A serine at the start of a helix is the landmark of this site on a bacterial acyl carrier protein. In this family, it carries the phosphopantetheine arm that holds acyl chains. Hydrophobic side chains lie beside it, with many acidic ones around them.

Target: MSDDVFAAVARLLREELDLAGELRPEMRLVEDLELDSIRLLTLATAVEDRFFICLDEADEEAIVTLGDLVAVIAARRGGRDGE

Starting antibody Fv: VH: QVQLQESGPGLVAPSQSLSITCTVSGFSLSKKYMNWVRQPPGKGLEWLGMISSNGLATYNSALKSRLSISKDNSKSQVFLKMNSLHTDDTARYYCARITSKGMAYWGQGTTVTVSS VL: DIVLTQSPASLSASVGETVTITCRASGNIKKYLAWYQQKQGKSPQLLVYYASRLADGVPSRFSGSGSGTQYSLKINSLQPDDFGSYYCQHSYSVMTFGGGTKLEIK

Structure prediction before any mutation:
């Protein structure tokens, strides 16, 4: 299940953020993937639009690694958060 | 209710520094991104820079050497500082909150005139 | 940096007409483009984000479209309140505004 979501997120990162190279769940968005403030905003937009979810402030605070992002997306895809 | 209000010096001499404060309410600065934008009289909008929820600032490349953006989350304030002012820096200065849905919330702006 | 070129720089139109304003990017911005309206003496107001999504409270006579490097804002059935300046803005890399389009009553 998470492998399917991980693959979708990896594709999104390559397509929308032009990230190259191998992506691993333990990689941190800021420190390892080197996303600056604009790229983080782009990522949030792309994730919400691609997966039809809402990221709230608690989600954003908890998301440090690529794996954290995948876990939040997987939890939200089964039903709409806030509905 | 989200509100933003800019506060600045009004009139500043050339070669001096500009400091503007944006005071926000209705949300936490620790959770949101903030932009600074200016507009010279009769001219278009010019983006100055952005500060992330974690305090990471990104600047307009043409102005980067003169700009500093910072914030104080506990005071709900975002700060713009610009050094080495020229008369061309005369403009209305806005702060705006930015999200994945663009800049839906703007302050009313504060006018700064750079003149001797 | 990606440059946005708006056209036309100014446009005269009558109430009830339909107008289109364009925004061309010097590189692919992947729909990370917003449109803003600014009335004389007021702060800018968000109209469209992500190229085609209407902001809350924006009338459906506004519509955005485009992808890659070519984007447009269409205003159907102009109302008196629609006259003012319009700006596109991208957020794909650093942020940049287009030069603006002034929409005036004919």
């Amino acid at each position: 299940m998470s492998d399917d979501v991980f693959a979708a997120v990896a594709r999104l990162l390559r397509e929308e953020l032009d990230l190259a190279g191998e992506l691993r769940p333990e990689m941190r968005l800021v420190e390892d993937l080197e996303l600056d403030s604009i790229r983080l905003l782009t990522l949030a937009t792309a994730v919400e639009d691609r997966f039809f979810i809402c990221l709230d402030e608690a989600d954003e605070e908890a998301i440090v690694t690529l794996g954290d992002l995948v876990a939040v997306i997987a939890a939200r895809r089964g039903g709409r958060d806030g509905e | 209710q989200v509100q933003l209000q800019e506060s600045g010096p009004g009139l500043v001499a050339p070669s001096q520094s500009l400091s503007i404060t944006c005071t926000v309410s209705g949300f936490s600065l620790s959770k949101k991104y903030m932009n600074w934008v200016r507009q010279p009289p009769g001219k278009g909008l010019e983006w100055l820079g952005m500060i992330s929820s974690n305090g990471l600032a990104t600047y307009n490349s043409a102005l980067k050497s003169r700009l500093s953006i910072s914030k104080d989350n506990s005071k709900s304030q975002v700060f713009l500082k610009m050094n080495s002012l020229h008369t061309d820096d005369t403009a209305r200065y806005y702060c705006a909150r930015i999200t994945s849905k663009g800049m839906a919330y703007w302050g009313q702006g504060t006018t700064v005139t750079v003149s001797s | 940096d990606i440059v946005l070129t708006q056209s036309p720089a100014s446009l005269s139109a009558s109430v009830g007409e339909t107008v289109t304003i364009t925004c061309r990017a010097s590189g692919n911005i992947k729909k990370y483009l917003a449109w803003y309206q600014q009335k004389q003496g007021k702060s800018p107001q968000l109209l469209v984000y992500y190229a085609s999504r209407l902001a809350d409270g924006v009338p459906s006579r506004f519509s955005g479209s485009g992808s890659g490097t070519q984007y447009s804002l269409k205003i159907n059935s102009l109302q008196p309140d629609d006259f003012g300046s319009y700006y596109c803005q991208h957020s794909y890399s650093v942020m940049t505004f287009g030069g603006g389009t002034k929409l005036e009553i004919k």

All structures and binding effects here are computed by a predictive model, not measured. Antibody residues are labelled heavy or light and numbered sequentially along each chain; unlabelled residues, such as that serine, S37, are the target's. Each mutant is built on and compared with the incumbent, the best design so far.

What does heavy L56H + heavy T58N + light S91D do?

Result: It is expected to hurt and is dropped. In the incumbent, heavy L56 rests against D36, heavy T58 hydrogen-bonds to S37 and touches I38, and the light S91 backbone bonds to T42. The mutant cannot be placed reliably, so the responsible replacement is unknown.

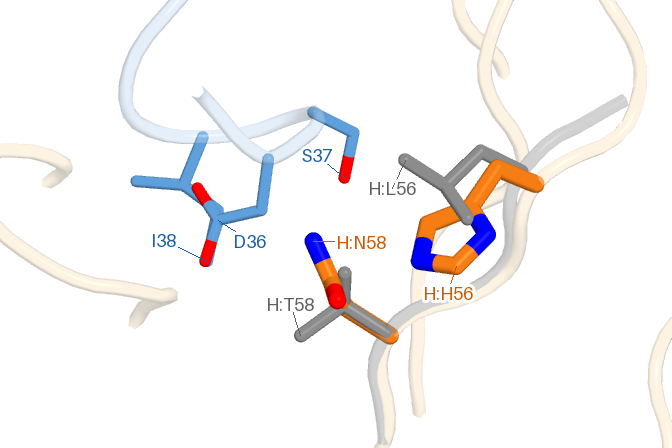
Heavy L56H + heavy T58N overlaid on the incumbent's pose near D36, S37 and I38, with old side chains gray, new ones orange and target residues blue. The close-ups each come from a single predicted structure, whose polar contacts are dashed; a bond that most other predictions lack is treated as absent in the text.

How does heavy K31W + light Y50N + light V94S fare?

Result: Predicted affinity is higher, making this the incumbent. Heavy W31 gives up the lysine's salt bridge to E61 but still lies against E57 and E61. Light N50 only grazes T45, where tyrosine covered T45 and D49, and light 94 remains marginal at I38. Elsewhere, heavy Y33 reaches L40 and heavy L56 reaches V30. That hydrophobic contact may contribute, though no single replacement can be credited.

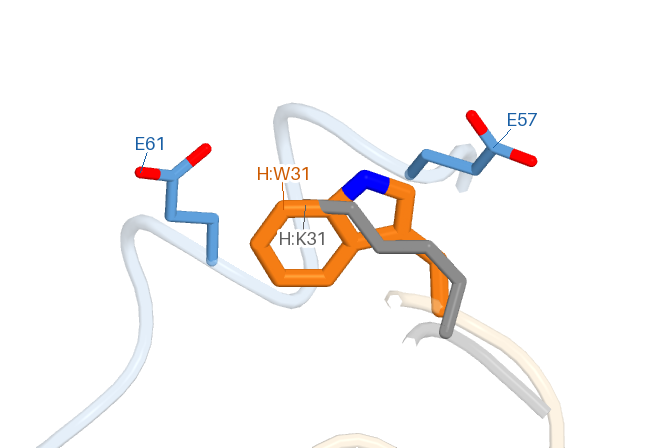
Heavy K31W beside E57 and E61.

What follows from heavy T99D?

Result: It is computed to be favorable and is kept. Both side chains merely brush L41, so the contacts do not explain the gain.

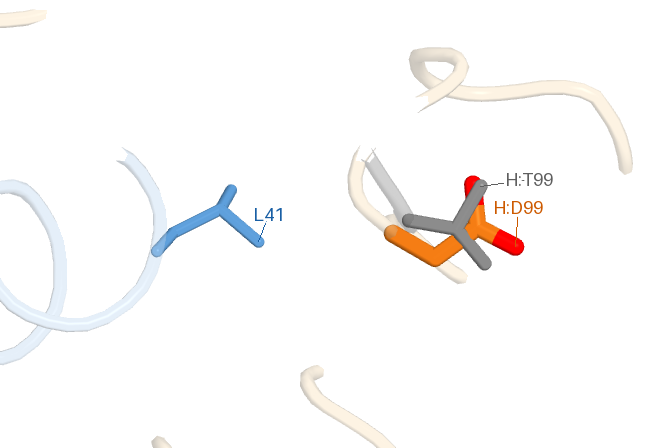
Heavy T99D near L41.

What about heavy T58K + light Y32N + light S94W?

Result: This mutant is predicted to be severely damaging and is discarded. No dependable pose emerges. It removes the heavy T58 hydroxyl at S37 and the light Y32 side chain, which bonds to E16 and covers T42 and T45. Those losses, or added bulk near I38, could be responsible.

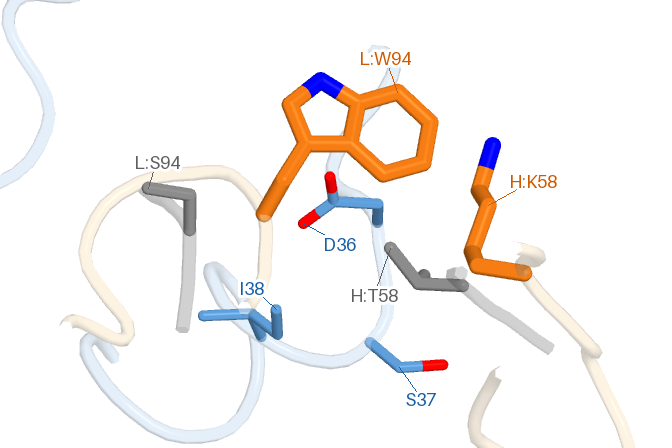
Heavy T58K + light S94W with D36, S37 and I38.

How does heavy Y33F + light R53K + light S93N compare?

Result: Predicted affinity is about the same, so the incumbent stays. Heavy F33 keeps the ring contacts with S37, L40 and L41, and light K53 keeps the salt bridge to D49. Light N93 adds a hydrogen bond to R39, without net benefit to the combination.

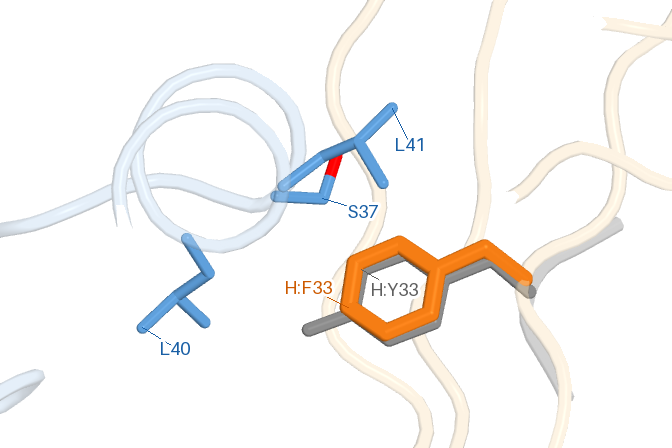
Heavy Y33F beside S37, L40 and L41.

What happens with heavy S52Y?

Result: It is far inferior by the score and is dropped. The serine hardly reaches S37, and the mutant's pose is uncertain. A large ring may not fit with the neighbouring residues as they stand.

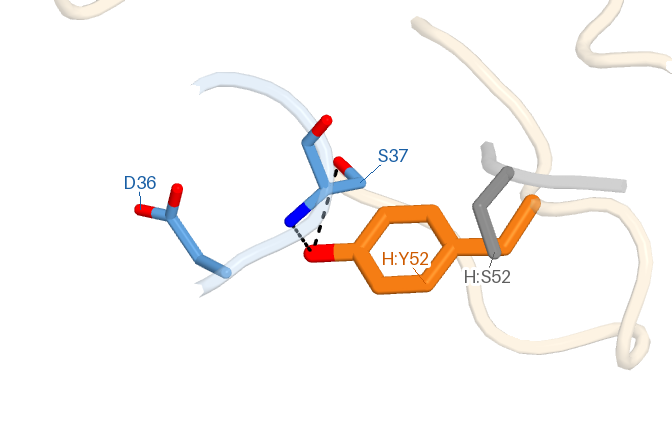
Heavy S52Y near D36 and S37.

What does heavy Y33F do alone?

Result: It is predicted to be tolerated, with no real gain, and is not adopted. Contacts with S37, L40 and L41 persist, and heavy W31 gains a hydrogen bond to E57. The tyrosine hydroxyl appears dispensable.

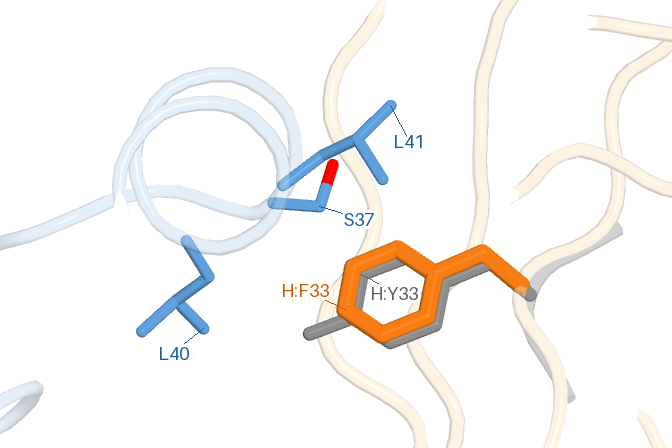
Heavy Y33F with S37, L40 and L41.

How does heavy K32R + heavy L56D + light Y92E fare?

Result: Predicted affinity is much lower, and the incumbent stands. The mutant has no reliable placement. Heavy L56 had lain against V30 and D36, while light Y92 had bonded to D18 and the E16 backbone. Carboxylates at these positions would plausibly repel the target's acids as well as sacrifice packing.

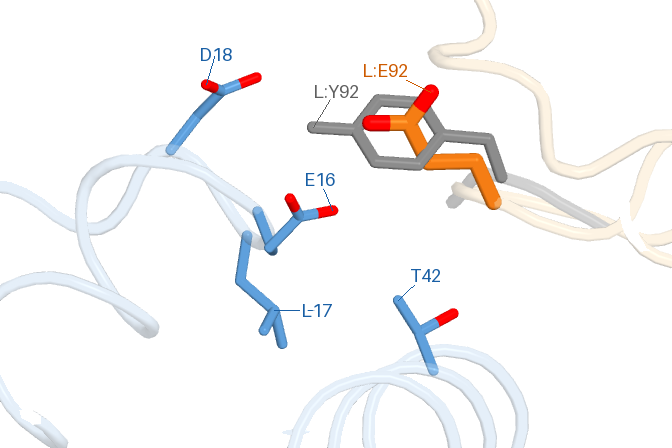
Light Y92E overlaid on the incumbent's pose near E16, L17, D18 and T42.

What comes of heavy S52Y + heavy A57I + light M95L?

Result: The combination is predicted to be advantageous and becomes the incumbent. Heavy Y52 lays its ring against L40 and hydrogen-bonds to E60, both beyond the serine's reach. Heavy I57 still only skims S37, light L95 preserves the contact with I38, and some heavy-chain contacts with S37 are lost. Since heavy S52Y alone is computed to be very unfavorable, one or both companion replacements probably help accommodate the ring, though the contacts do not show how.

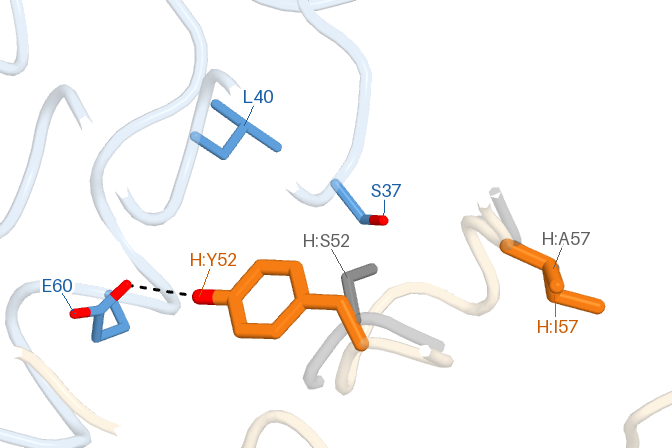
Heavy S52Y + heavy A57I with S37, L40 and E60.

What is the effect of light S93T?

Result: It is expected to help and is carried forward. Serine grazes I38, and threonine only grazes I38 and R39. Its neighbour light Y92, however, gains packing against E16 and a hydrogen bond to that residue's backbone. The branched threonine may act indirectly by steadying the loop.

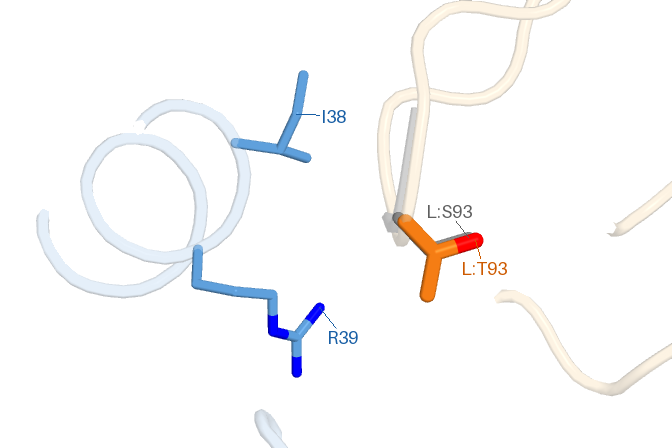
Light S93T near I38 and R39.

What about heavy K101R + light I29V + light R53K?

Result: This set is computed to be unfavorable and is dropped. Light K53 retains the D49 salt bridge, and the other positions make no lasting target contact before or after. The contacts leave the decline unexplained.

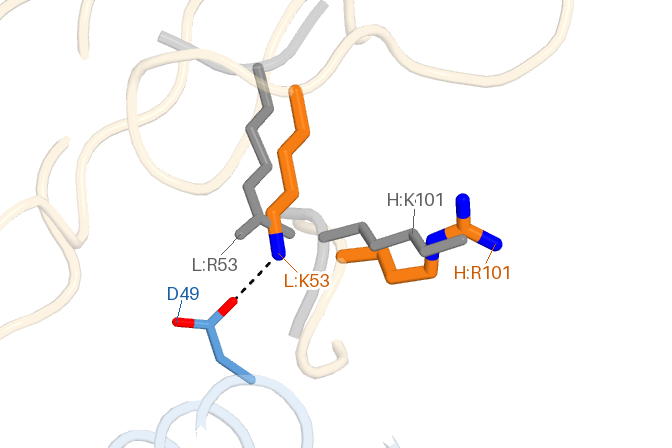
Light R53K + heavy K101R, shown with D49.

What does light Y92S do?

Result: It is expected to hurt greatly, so tyrosine stays. Serine keeps the backbone hydrogen bond to R39 but loses the bonds to D18 and the E16 backbone, along with packing against E16, R39 and T42. The antibody shifts, and heavy K32 loses its salt bridge to E57. The tyrosine side chain seems to anchor the whole pose.

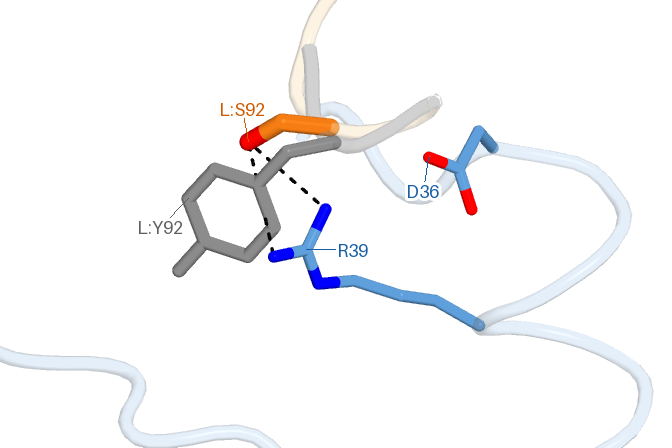
Light Y92S with D36 and R39, the incumbent overlaid on the mutant's pose.

How does heavy T58H + light K30R + light Y92R compare?

Result: By the score it is far inferior, and it is discarded. The pose moves, and none of the new residues holds a stable target contact. Gone are heavy T58's contacts with S37 and I38, light K30's links to E15 and D18, and the light Y92 network. Losing that tyrosine could suffice, and extra positive charge evidently does not compensate.

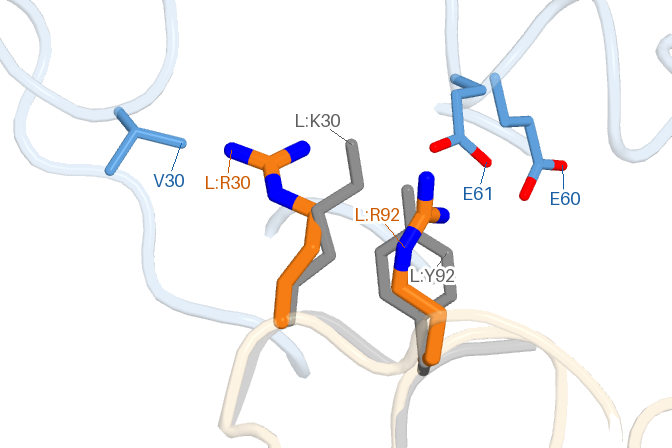
Light Y92R + light K30R with V30, E60 and E61, the incumbent overlaid on the mutant's pose.

What happens with heavy Y33M?

Result: Predicted affinity is lower, and the incumbent remains. Tyrosine presses against L40 and L41, whereas methionine scarcely meets L41. Nearby contacts rearrange, with heavy S30 bonding to E57 as heavy K32 loses its salt bridge there. Given the phenylalanine result, these leucines seem to prefer a flat ring to a flexible chain.

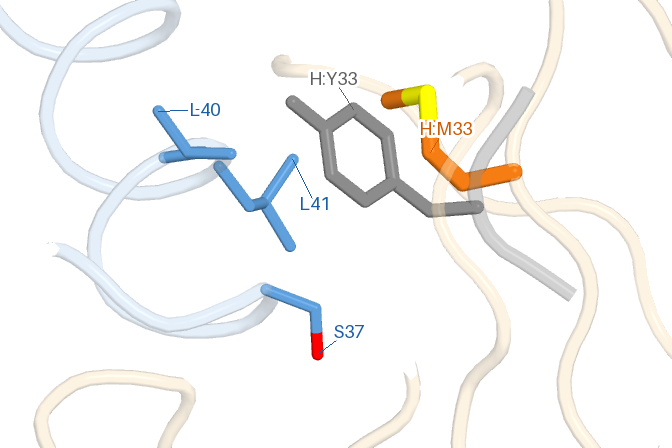
Heavy Y33M beside S37, L40 and L41.

What follows from the reversion heavy D99T?

Result: It is computed to be roughly neutral, so aspartate stays. Either residue only brushes L41. Aspartate's earlier advantage may depend on the surrounding sequence.

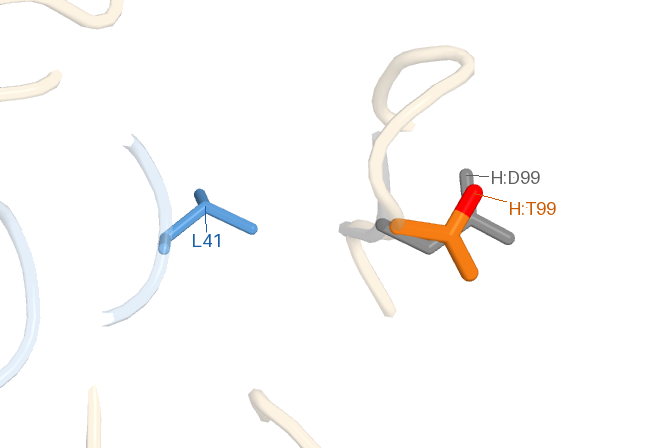
Heavy D99T near L41.

How does heavy Y52Q + heavy L56I + light Y32V fare?

Result: It is predicted to be highly damaging and is not kept. No trustworthy pose is found. The replacements remove the heavy Y52 ring at L40 and E60 and the light Y32 ring at E16, T42 and T45, and reshape heavy L56 against V30, D36, S37 and L40. The lost rings are plausible causes, but neither is isolated here.

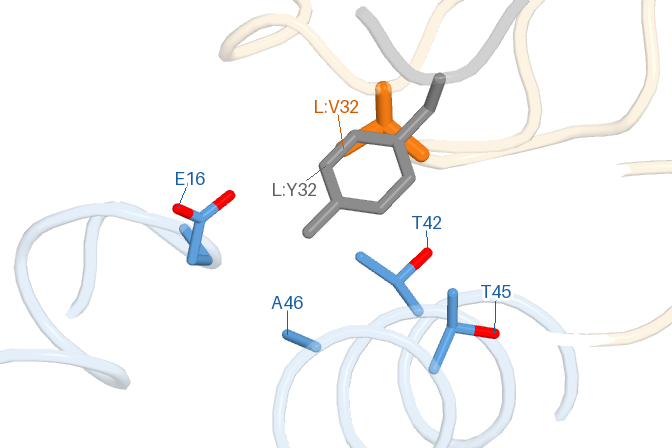
Light Y32V with E16, T42, T45 and A46.

The best design overall carries heavy K31W + S52Y + A57I + T99D and light Y50N + S93T + V94S + M95L. Its predicted affinity is far higher than that of the starting Fv, and its interface is modelled with confidence.

Final design: VH: QVQLQESGPGLVAPSQSLSITCTVSGFSLSWKYMNWVRQPPGKGLEWLGMIYSNGLITYNSALKSRLSISKDNSKSQVFLKMNSLHTDDTARYYCARIDSKGMAYWGQGTTVTVSS VL: DIVLTQSPASLSASVGETVTITCRASGNIKKYLAWYQQKQGKSPQLLVYNASRLADGVPSRFSGSGSGTQYSLKINSLQPDDFGSYYCQHSYTSLTFGGGTKLEIK

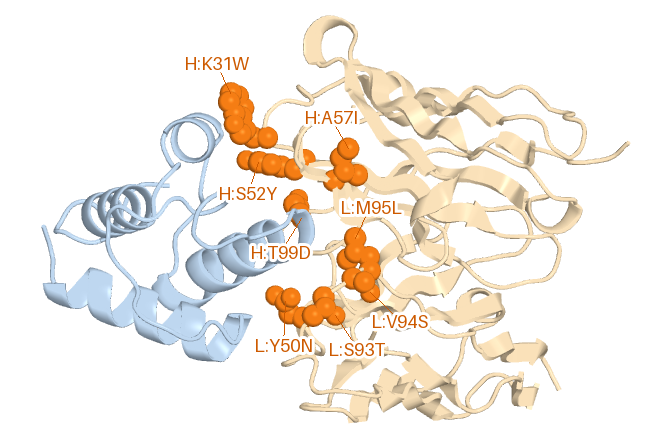
The final complex, with the target pale blue, the antibody pale orange and side chains that differ from the start as orange spheres.

For this target, the predictions favor aromatic rings that pack against the helices, with hydroxyls where acidic residues are within reach. The clearest case is light Y92, spanning E16, D18, R39 and T42. Light Y32 at E16 and heavy Y52 at L40 and E60 follow that pattern on less direct evidence, and heavy Y52 is favored only alongside heavy I57 and light L95. Over L40 and L41, heavy 33 accepts either tyrosine or phenylalanine.

Around S37, I38 and the leucines, the favored design places hydrophobic heavy W47, heavy M50, heavy L56, heavy I98 and light L95, while the small hydroxyl of heavy T58 bonds to S37. Basic residues meet the surrounding acids: light K30 pairs with D18, light R53 with D49, and heavy K32 with E57. None of these is tested alone.

The predictions argue against removing the rings at light 92 or heavy 33 and, more tentatively, against placing acids opposite D18 or D36. Every combination that alters heavy L56, heavy T58 or light Y32 is also computed to be unfavorable, so these are best preserved.